Side-chain swaps in a minibinder against a thioesterase family protein

Target, a thioesterase family protein from Gammaproteobacteria: MSHLENFKKKYPVIIDLKVQWGDMDAFNHVNNIMYFRYFESARIAFFEQVGDMQMKPDKVAPILAETSCRYKLPLTYPDNIKVGARVIENQEFGFVMEYAVYSEKHSRVTSIGTGRIVMIDYTTHEKVKVPEKFLVKIAAMQNTDID

Starting minibinder, 94 residues: GYDTDTLELRDPEHDIFGRVDDMRDRRTGERLLVFHFEFNVDGGRFVNEFEFLGARLEDAIRTVASFLSKYSPDFLRFLRRFLALVRERFGGRD

Here is the predicted structure of the unmutated complex.
């Protein structure tokens, strides 16, 4: 199975982005901050497909408590990339997401990241459990049991 | 397998950690450098790991320095110190 097919099998939500000339630092590689922005874009697309994850009226919102990126090959301009997002671990008050960047130029995943999401009540600043309806939807999107 | 040499540095005051593994494949002689950094940014924890297969040490160091150039003065001071130690210990192995 190709690197692209493996990538598509792993990630239920995938966005397409173009590396911009301005994403690069003066050192001719996409800066690490841009990778986290790519991940953010994929995360938002994932939340949109789940629906209602960005709840204004509920006083509860996800926050990013920890994030990581492992760089195997730097991205450079020009390139067309795919950014995948999935949930890899449920936690009592949140979940861990995994992201991957597939580079068309390199024909492989060039970086993998994570984000630990914590659900916070804005009023109390306390952690709250992920609503069951979201866990069910996430499991359905991934066609897996996420326990 | 790999022959591995490791250098770590910590700044407990600012909760910063850096490590590099300088690995040589025993069969092929190919070099794998893995840099790992953990530090706090605006209440969150950032973990960055870089793999360099077959790269020269100075090219790897320059890439790490450029990728992580936009963080706090405390982290940048740590990074400069760490990369200097890396050059000292692993220089001349290209």
């Amino acid at each position: 199975m190709s690197h692209l097919e493996n990538f598509k099998k792993k990630y239920p939500v995938i966005i397409d982005l173009k590396v911009q000339w301005g994403d690069m630092d003066a050192f001719n590689h996409v800066n690490n901050i841009m990778y986290f922005r790519y991940f953010e874009s994929a995360r938002i697309a994932f939340f949109e497909q789940v629906g209602d994850m960005q709840m204004k009226p509920d006083k509860v919102a996800p926050i990013l408590a920890e994030t990581s990126c492992r760089y195997k090959l730097p991205l450079t301009y020009p390139d067309n990339i795919k950014v995948g997002a999935r949930v890899i671990e449920n936690q009592e008050f949140g979940f861990v997401m995994e992201y991957a960047v597939y580079s068309e130029k390199h024909s492989r995943v060039t970086s993998i990241g994570t984000g630990r999401i914590v659900m916070i009540d804005y009023t109390t600043h306390e952690k709250v459990k992920v609503p069951e309806k979201f866990l069910v939807k996430i499991a359905a999107m991934q066609n897996t049991d996420i326990d | 397998g790999y022959d591995t040499d490791t250098l770590e540095l910590r700044d407990p005051e600012h909760d910063i950690f850096g490590r590099v593994d300088d690995m040589r494949d025993r069969r092929t002689g190919e070099r794998l450098l893995v840099f790992h950094f953990e530090f706090n940014v605006d209440g969150g924890r950032f973990v960055n790991e870089f793999e360099f297969l077959g790269a020269r040490l100075e090219d790897a160091i320059r890439t790490v320095a450029s990728f992580l150039s936009k963080y706090s003065p405390d982290f940048l001071r740590f990074l400069r110190r760490f990369l200097a130690l890396v050059r000292e210990r692993f220089g001349g192995r290209d």

The site comprised a target strand, Leu64 to Tyr71, a helical patch containing Asn32, Tyr35 and Phe36, and nearby loops. The binder's fourth strand paired with the target strand through backbone hydrogen bonds, while its first helix lay against target Phe27, His29 and the helical patch. All structures and binding effects described here were computed, and none was measured. Each design was made from, and compared with, the incumbent, meaning the best design up to that point.

The first design combined three binder swaps, Asn48 to Ser, Glu51 to Gln and Tyr71 to Asn, and was predicted to associate less readily than the starting binder. Originally, binder Asn48 and Glu51 had hydrogen-bonded to target Tyr71, and the binder's own Tyr71, in a loop, to target Asn32. The variant could not be placed reliably on the target, and no single swap could be blamed.

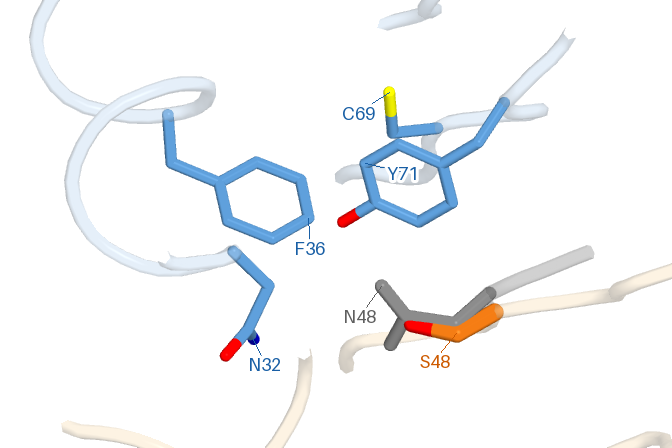
Binder Asn48 to Ser, with the old side chain in gray, the new one in orange, and target Asn32, Phe36, Cys69 and Tyr71 in blue. Here and below, any dashes link polar atoms that lie close in one sampled model; some don't hold up in repeat predictions, and the text doesn't count them.

After a swap of Phe50 to Asn, the binder was expected to bind more loosely. This fourth-strand phenylalanine had rested against target Tyr71. No dependable complex emerged, but a small amide would plausibly be a poor substitute for a ring beside an aromatic partner.

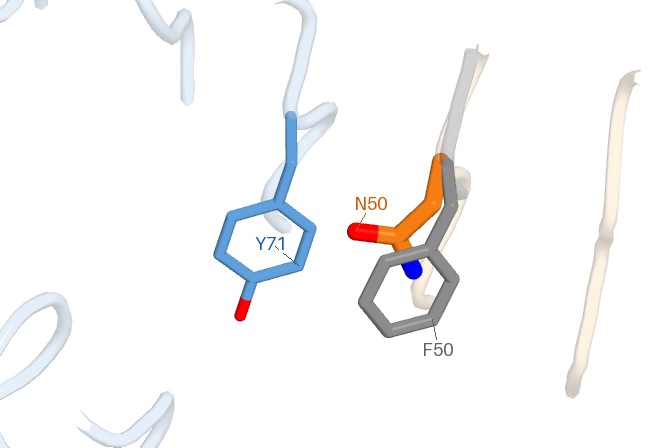
Binder Phe50 to Asn, overlaid on the earlier design's pose beside target Tyr71.

Per the model, changing binder Glu51 to Asp probably left recognition of the target intact. The shorter acid kept the backbone hydrogen bond with target Tyr71 and traded contact with target Lys72 for a salt bridge to target Arg70. Either acid apparently suited these basic neighbors, and the incumbent stayed.

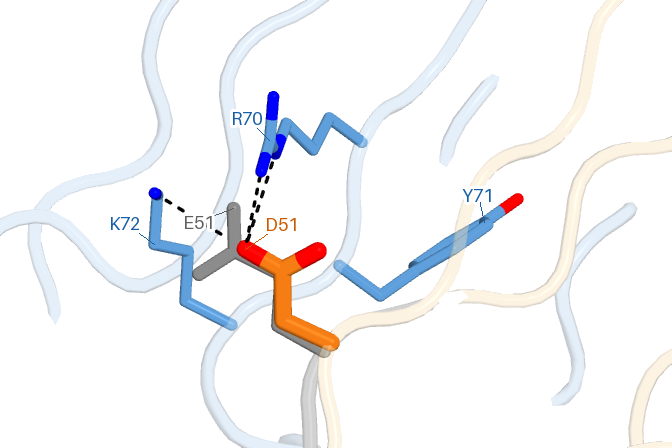
Binder Glu51 to Asp, with target Arg70, Tyr71 and Lys72.

With Val47 changed to Pro, the binder's engagement was predicted to suffer. The valine had sat midway along the paired strand, touching target Ser68 and forming backbone hydrogen bonds with target Thr67 and Cys69. The variant's position was uncertain, but proline lacks an amide hydrogen and fits strands poorly, so it probably disrupted the pairing.

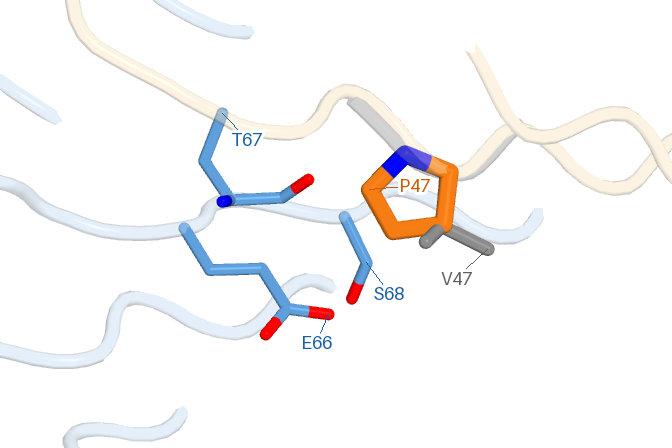
Binder Val47 to Pro, superimposed on the earlier design's pose near target Glu66, Thr67 and Ser68.

Swapping binder Glu51 to Gly gave a variant computed to associate less readily than the incumbent. The glutamate had leaned on target Lys72, and no trustworthy arrangement was found without it. Glycine can still form backbone bonds, but its flexibility may have frayed this end of the strand.

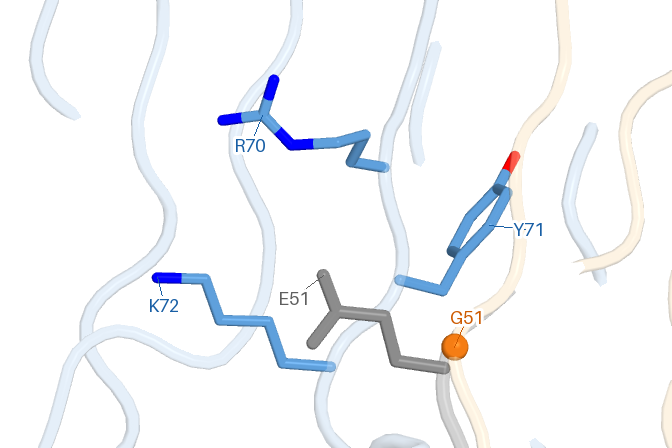
Binder Glu51 to Gly, beside target Arg70, Tyr71 and Lys72.

Once Asn48 was changed to Phe, the binder was predicted to hold the target more loosely. The asparagine had both touched and hydrogen-bonded to target Tyr71. The new contacts could not be established, although a phenyl ring cannot supply that bond and may have been too large.

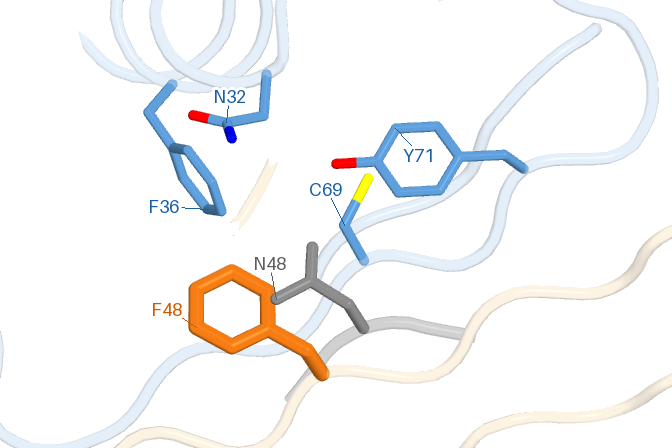
Binder Asn48 to Phe, among target Asn32, Phe36, Cys69 and Tyr71.

In the model, swapping binder Asn48 to Trp probably impaired recognition. Again there was no credible bound structure. The two aromatic swaps together suggested that the space beside target Tyr71 suited a compact polar group better than a ring.

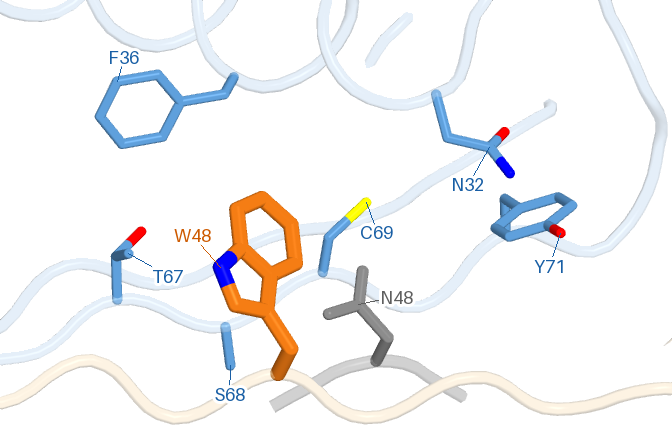
Binder Asn48 to Trp, with target Asn32, Phe36, Thr67, Ser68, Cys69 and Tyr71.

When the binder took on Phe50 to Lys, its engagement was expected to weaken. The lysine's contacts remained unresolved, but the swap removed the ring that had covered target Tyr71. Since neither an amide nor a long charged chain had replaced it adequately, nonpolar packing seemed to matter here.

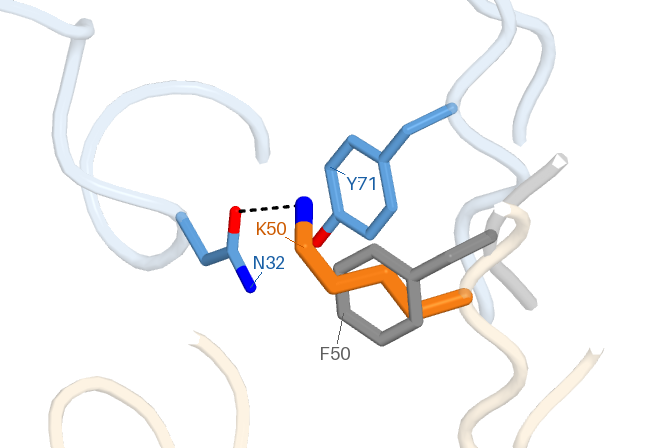
Binder Phe50 to Lys, near target Asn32 and Tyr71.

The design changing binder Gly44 to Val was predicted to associate far more readily, and it became the incumbent. Glycine had only grazed target Ala65, whereas valine packed against target Leu64 and Glu66. Farther along the strand, binder Asn48 gained contact with target Phe36. The branched side chain probably both added buried surface and steadied the strand.

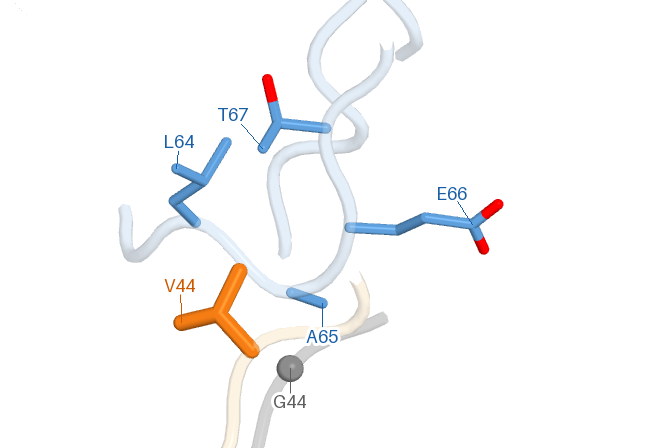
Binder Gly44 to Val, opposite target Leu64, Ala65, Glu66 and Thr67.

After Ser66 was swapped to Thr, the binder was expected to bind as before, and serine was retained. In the incumbent, this helix residue touched target Phe27 and hydrogen-bonded to target Asp25. Threonine kept only the ring contact, suggesting that the bond contributed little or that its loss was offset.

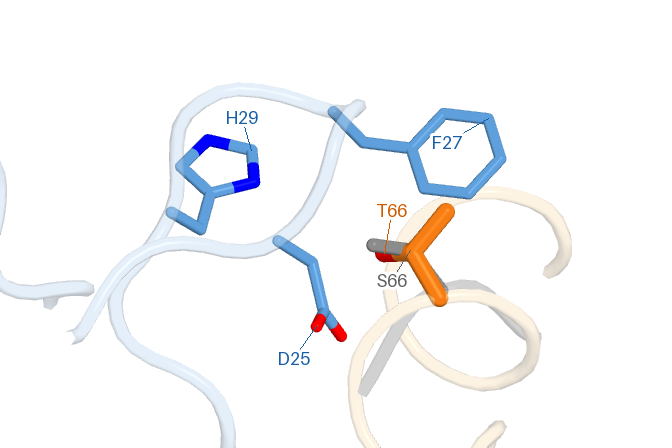
Binder Ser66 to Thr, with target Asp25, Phe27 and His29.

According to the model, changing binder Phe67 to Met probably enhanced recognition greatly, and the swap was carried forward. Both side chains reached from the helix to target His29, Tyr35, Tyr71 and Pro74. With methionine, a backbone hydrogen bond to target Asn31 was joined by others to target Asp25 and Asn32, and binder Thr63 met target His29. Removing the bulky, rigid ring may have let the helix settle more snugly.

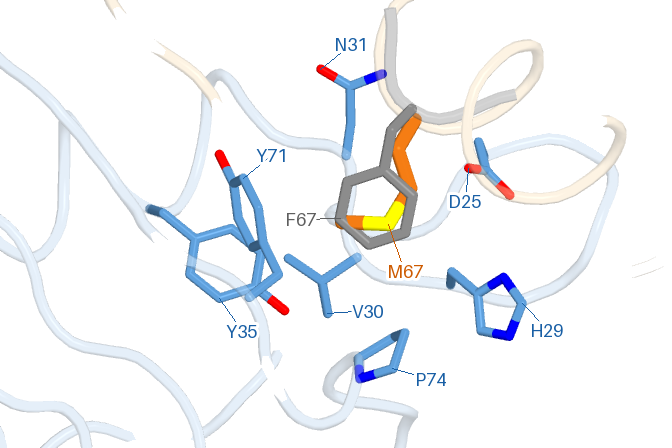
Binder Phe67 to Met, among target Asp25, His29, Asn31, Tyr35, Tyr71 and Pro74.

With Phe46 swapped to Gln, the binder's engagement was predicted to improve, making this the new incumbent. Old and new side chains both lay against target Phe36 and Thr67, so the contacts did not explain the gain. A slimmer, polar residue may have fitted this partly polar surface more comfortably.

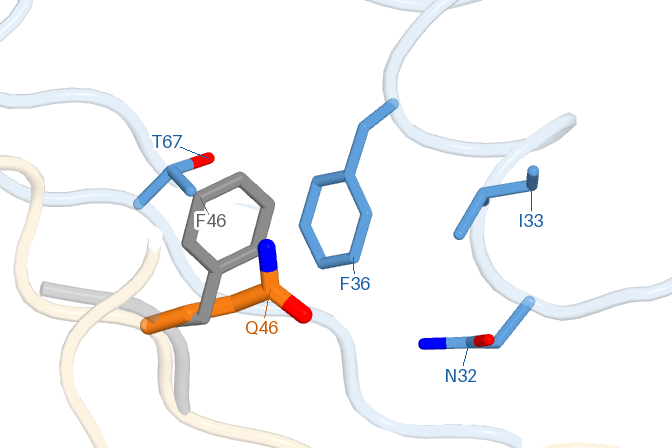
Binder Phe46 to Gln, facing target Asn32, Ile33, Phe36 and Thr67.

The variant with binder Glu51 changed to Arg was computed to associate far less readily than the incumbent. By this stage, the glutamate touched target Arg70 and Lys72 and formed a salt bridge with the former. Arginine kept only the backbone bond to target Tyr71. Repulsion between its positive charge and these basic residues was a likely cause.

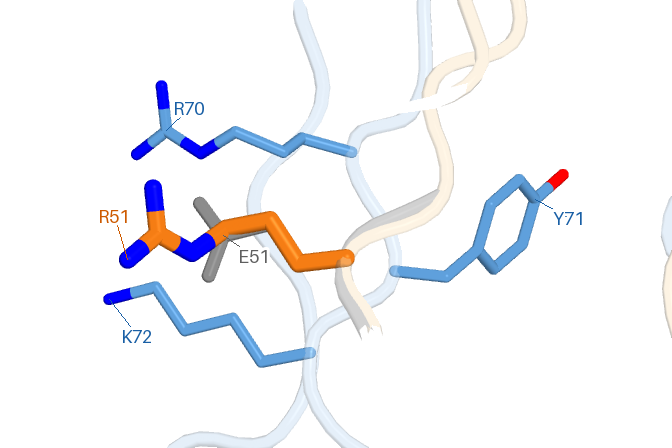
Binder Glu51 to Arg, alongside target Arg70, Tyr71 and Lys72.

Following a swap of Arg45 to Trp, the binder's predicted affinity was about the same, and the incumbent stood. Tryptophan preserved the backbone bonds to target Ala65 and Thr67 and the contact with target Glu66, although binder Met67 lost its bond to target Asp25. This strand position seemed to act mainly through its backbone.

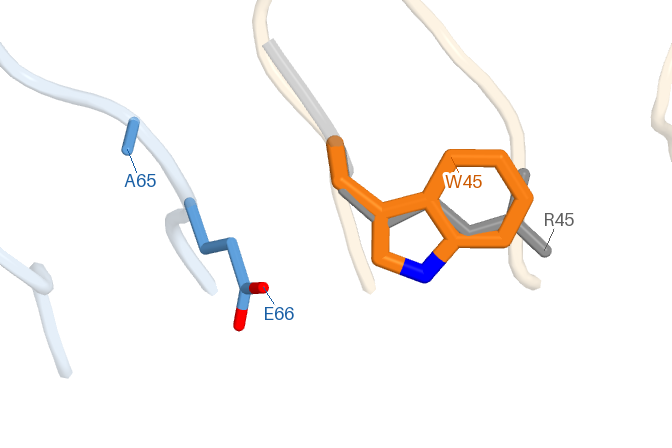
Binder Arg45 to Trp, next to target Ala65 and Glu66.

The next design changed binder Val34 to Gln, Met67 to Ser and Leu68 to Phe, which per the model probably left recognition intact. None was carried forward. Binder Gln34, on the third strand, now brushed target Arg70, while Phe68 only skimmed target Asn31 and Asn32, where leucine had packed against the latter. Binder Ser67 gave up methionine's packing but hydrogen-bonded to target His29 and kept the backbone bonds to target Asn31 and Asn32. Elsewhere, binder Tyr71 gained a bond to the backbone of target Ile33, and binder Glu51 and Lys70 lost packing. New polar contacts may have balanced the losses, though the swaps' separate effects were unknown.

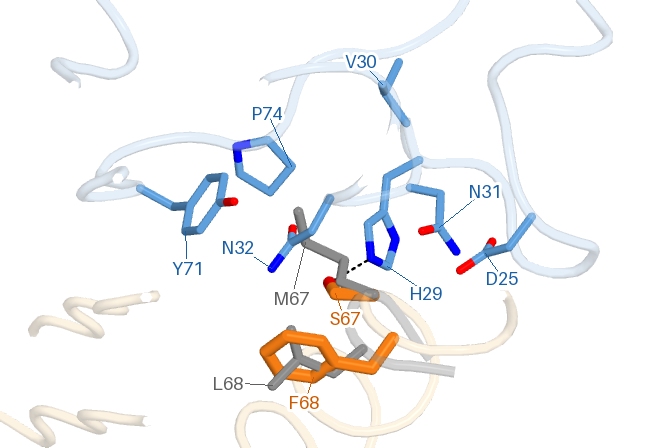
Binder Met67 to Ser and Leu68 to Phe, with target Asp25, His29, Asn31, Asn32, Tyr71 and Pro74.

When the binder took on Val47 to Met, Glu51 to Gln and Tyr71 to Thr, its engagement was expected to strengthen, and all three swaps were kept. Binder Met47 maintained the strand pairing and reached beyond target Ser68 to Arg70. Binder Gln51 held its backbone bond but lost the salt bridge and packing, and binder Thr71 only grazed target Asn32, to which the tyrosine had hydrogen-bonded. That asparagine gained a bond from binder Gln46, while binder Met67 and Lys70 lost contact with target Asp25 and Ile33, respectively. The gain could not be assigned to any one swap.

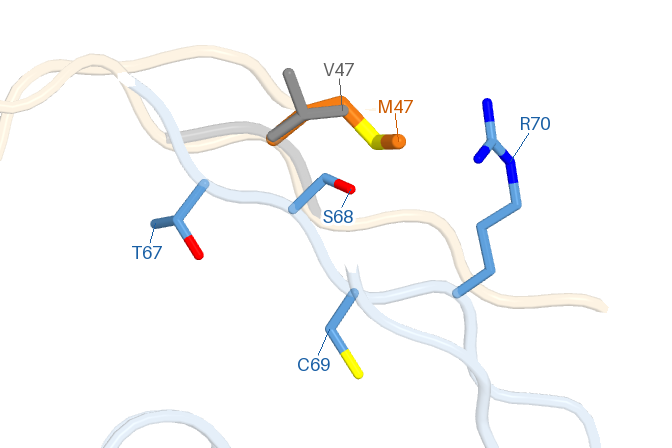
Binder Val47 to Met, across from target Thr67, Ser68, Cys69 and Arg70.

A design combining binder Gln46 to Ile, Asn48 to Met and Phe50 to Trp was predicted to associate far less readily than the incumbent. All three positions still packed against the target, and binder Met67 gained a backbone bond to target Asn32. However, binder Ile46 lost the hydrogen bond to target Asn32, and binder Met48 those to target Asn32 and Tyr71. Loss of these polar links was a plausible cause, though the larger ring at binder position 50 could also have contributed.

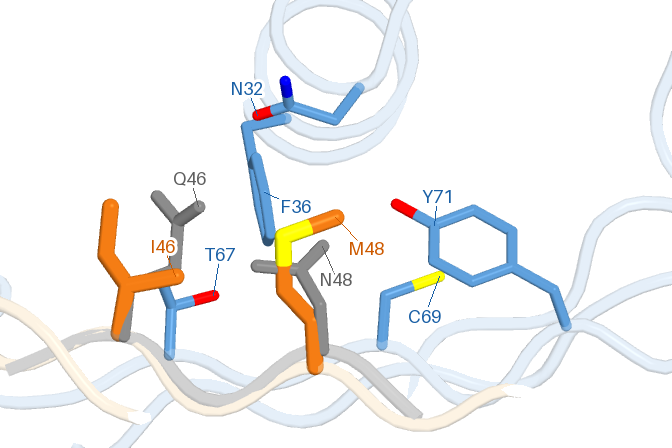
Binder Asn48 to Met and Gln46 to Ile, with target Asn32, Phe36, Thr67, Cys69 and Tyr71.

The best design overall carried Gly44 to Val, Phe46 to Gln, Val47 to Met, Glu51 to Gln, Phe67 to Met and Tyr71 to Thr, and was predicted to bind far better than the starting binder.

Its sequence: GYDTDTLELRDPEHDIFGRVDDMRDRRTGERLLVFHFEFNVDGVRQMNEFQFLGARLEDAIRTVASMLSKTSPDFLRFLRRFLALVRERFGGRD

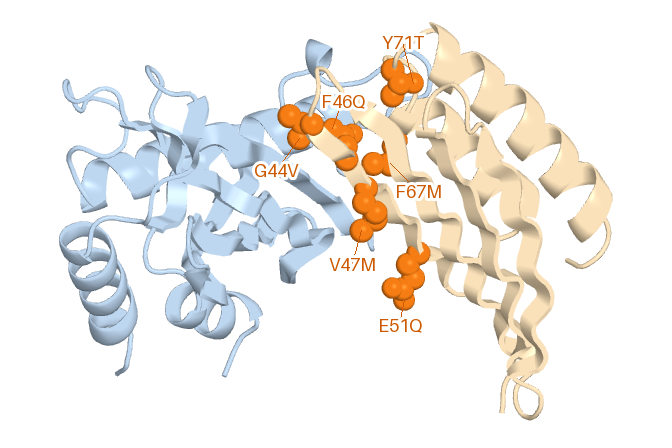
The whole final complex, with the target in pale blue, the binder in pale orange and side chains that differ from the start as orange spheres.

Overall, the predictions favored a binder strand, positions 44 to 51, paired by its backbone with target Thr67, Cys69 and Tyr71. Along that binder strand, they favored valine at 44 to cover target Leu64, glutamine at 46 and asparagine at 48 to hydrogen-bond with target Asn32 while touching target Phe36, and phenylalanine at 50 against target Tyr71. Binder position 45 accepted arginine or tryptophan, and methionine at 47 was supported only in combination. Binder Glu49 formed a salt bridge with target Arg70 but was never varied. Binder position 51 accepted either acid or, in the best design, neutral glutamine.

On the binder helix, the predictions preferred flexible methionine to phenylalanine at 67, among target His29, Tyr35, Tyr71 and Pro74, and allowed serine or threonine at binder position 66 beside target Phe27. In the binder strand, they disfavored proline at 47, glycine at 44 or 51, large nonpolar side chains at 48, asparagine or lysine at 50, and especially arginine at 51, next to the positive charges of target Arg70 and Lys72.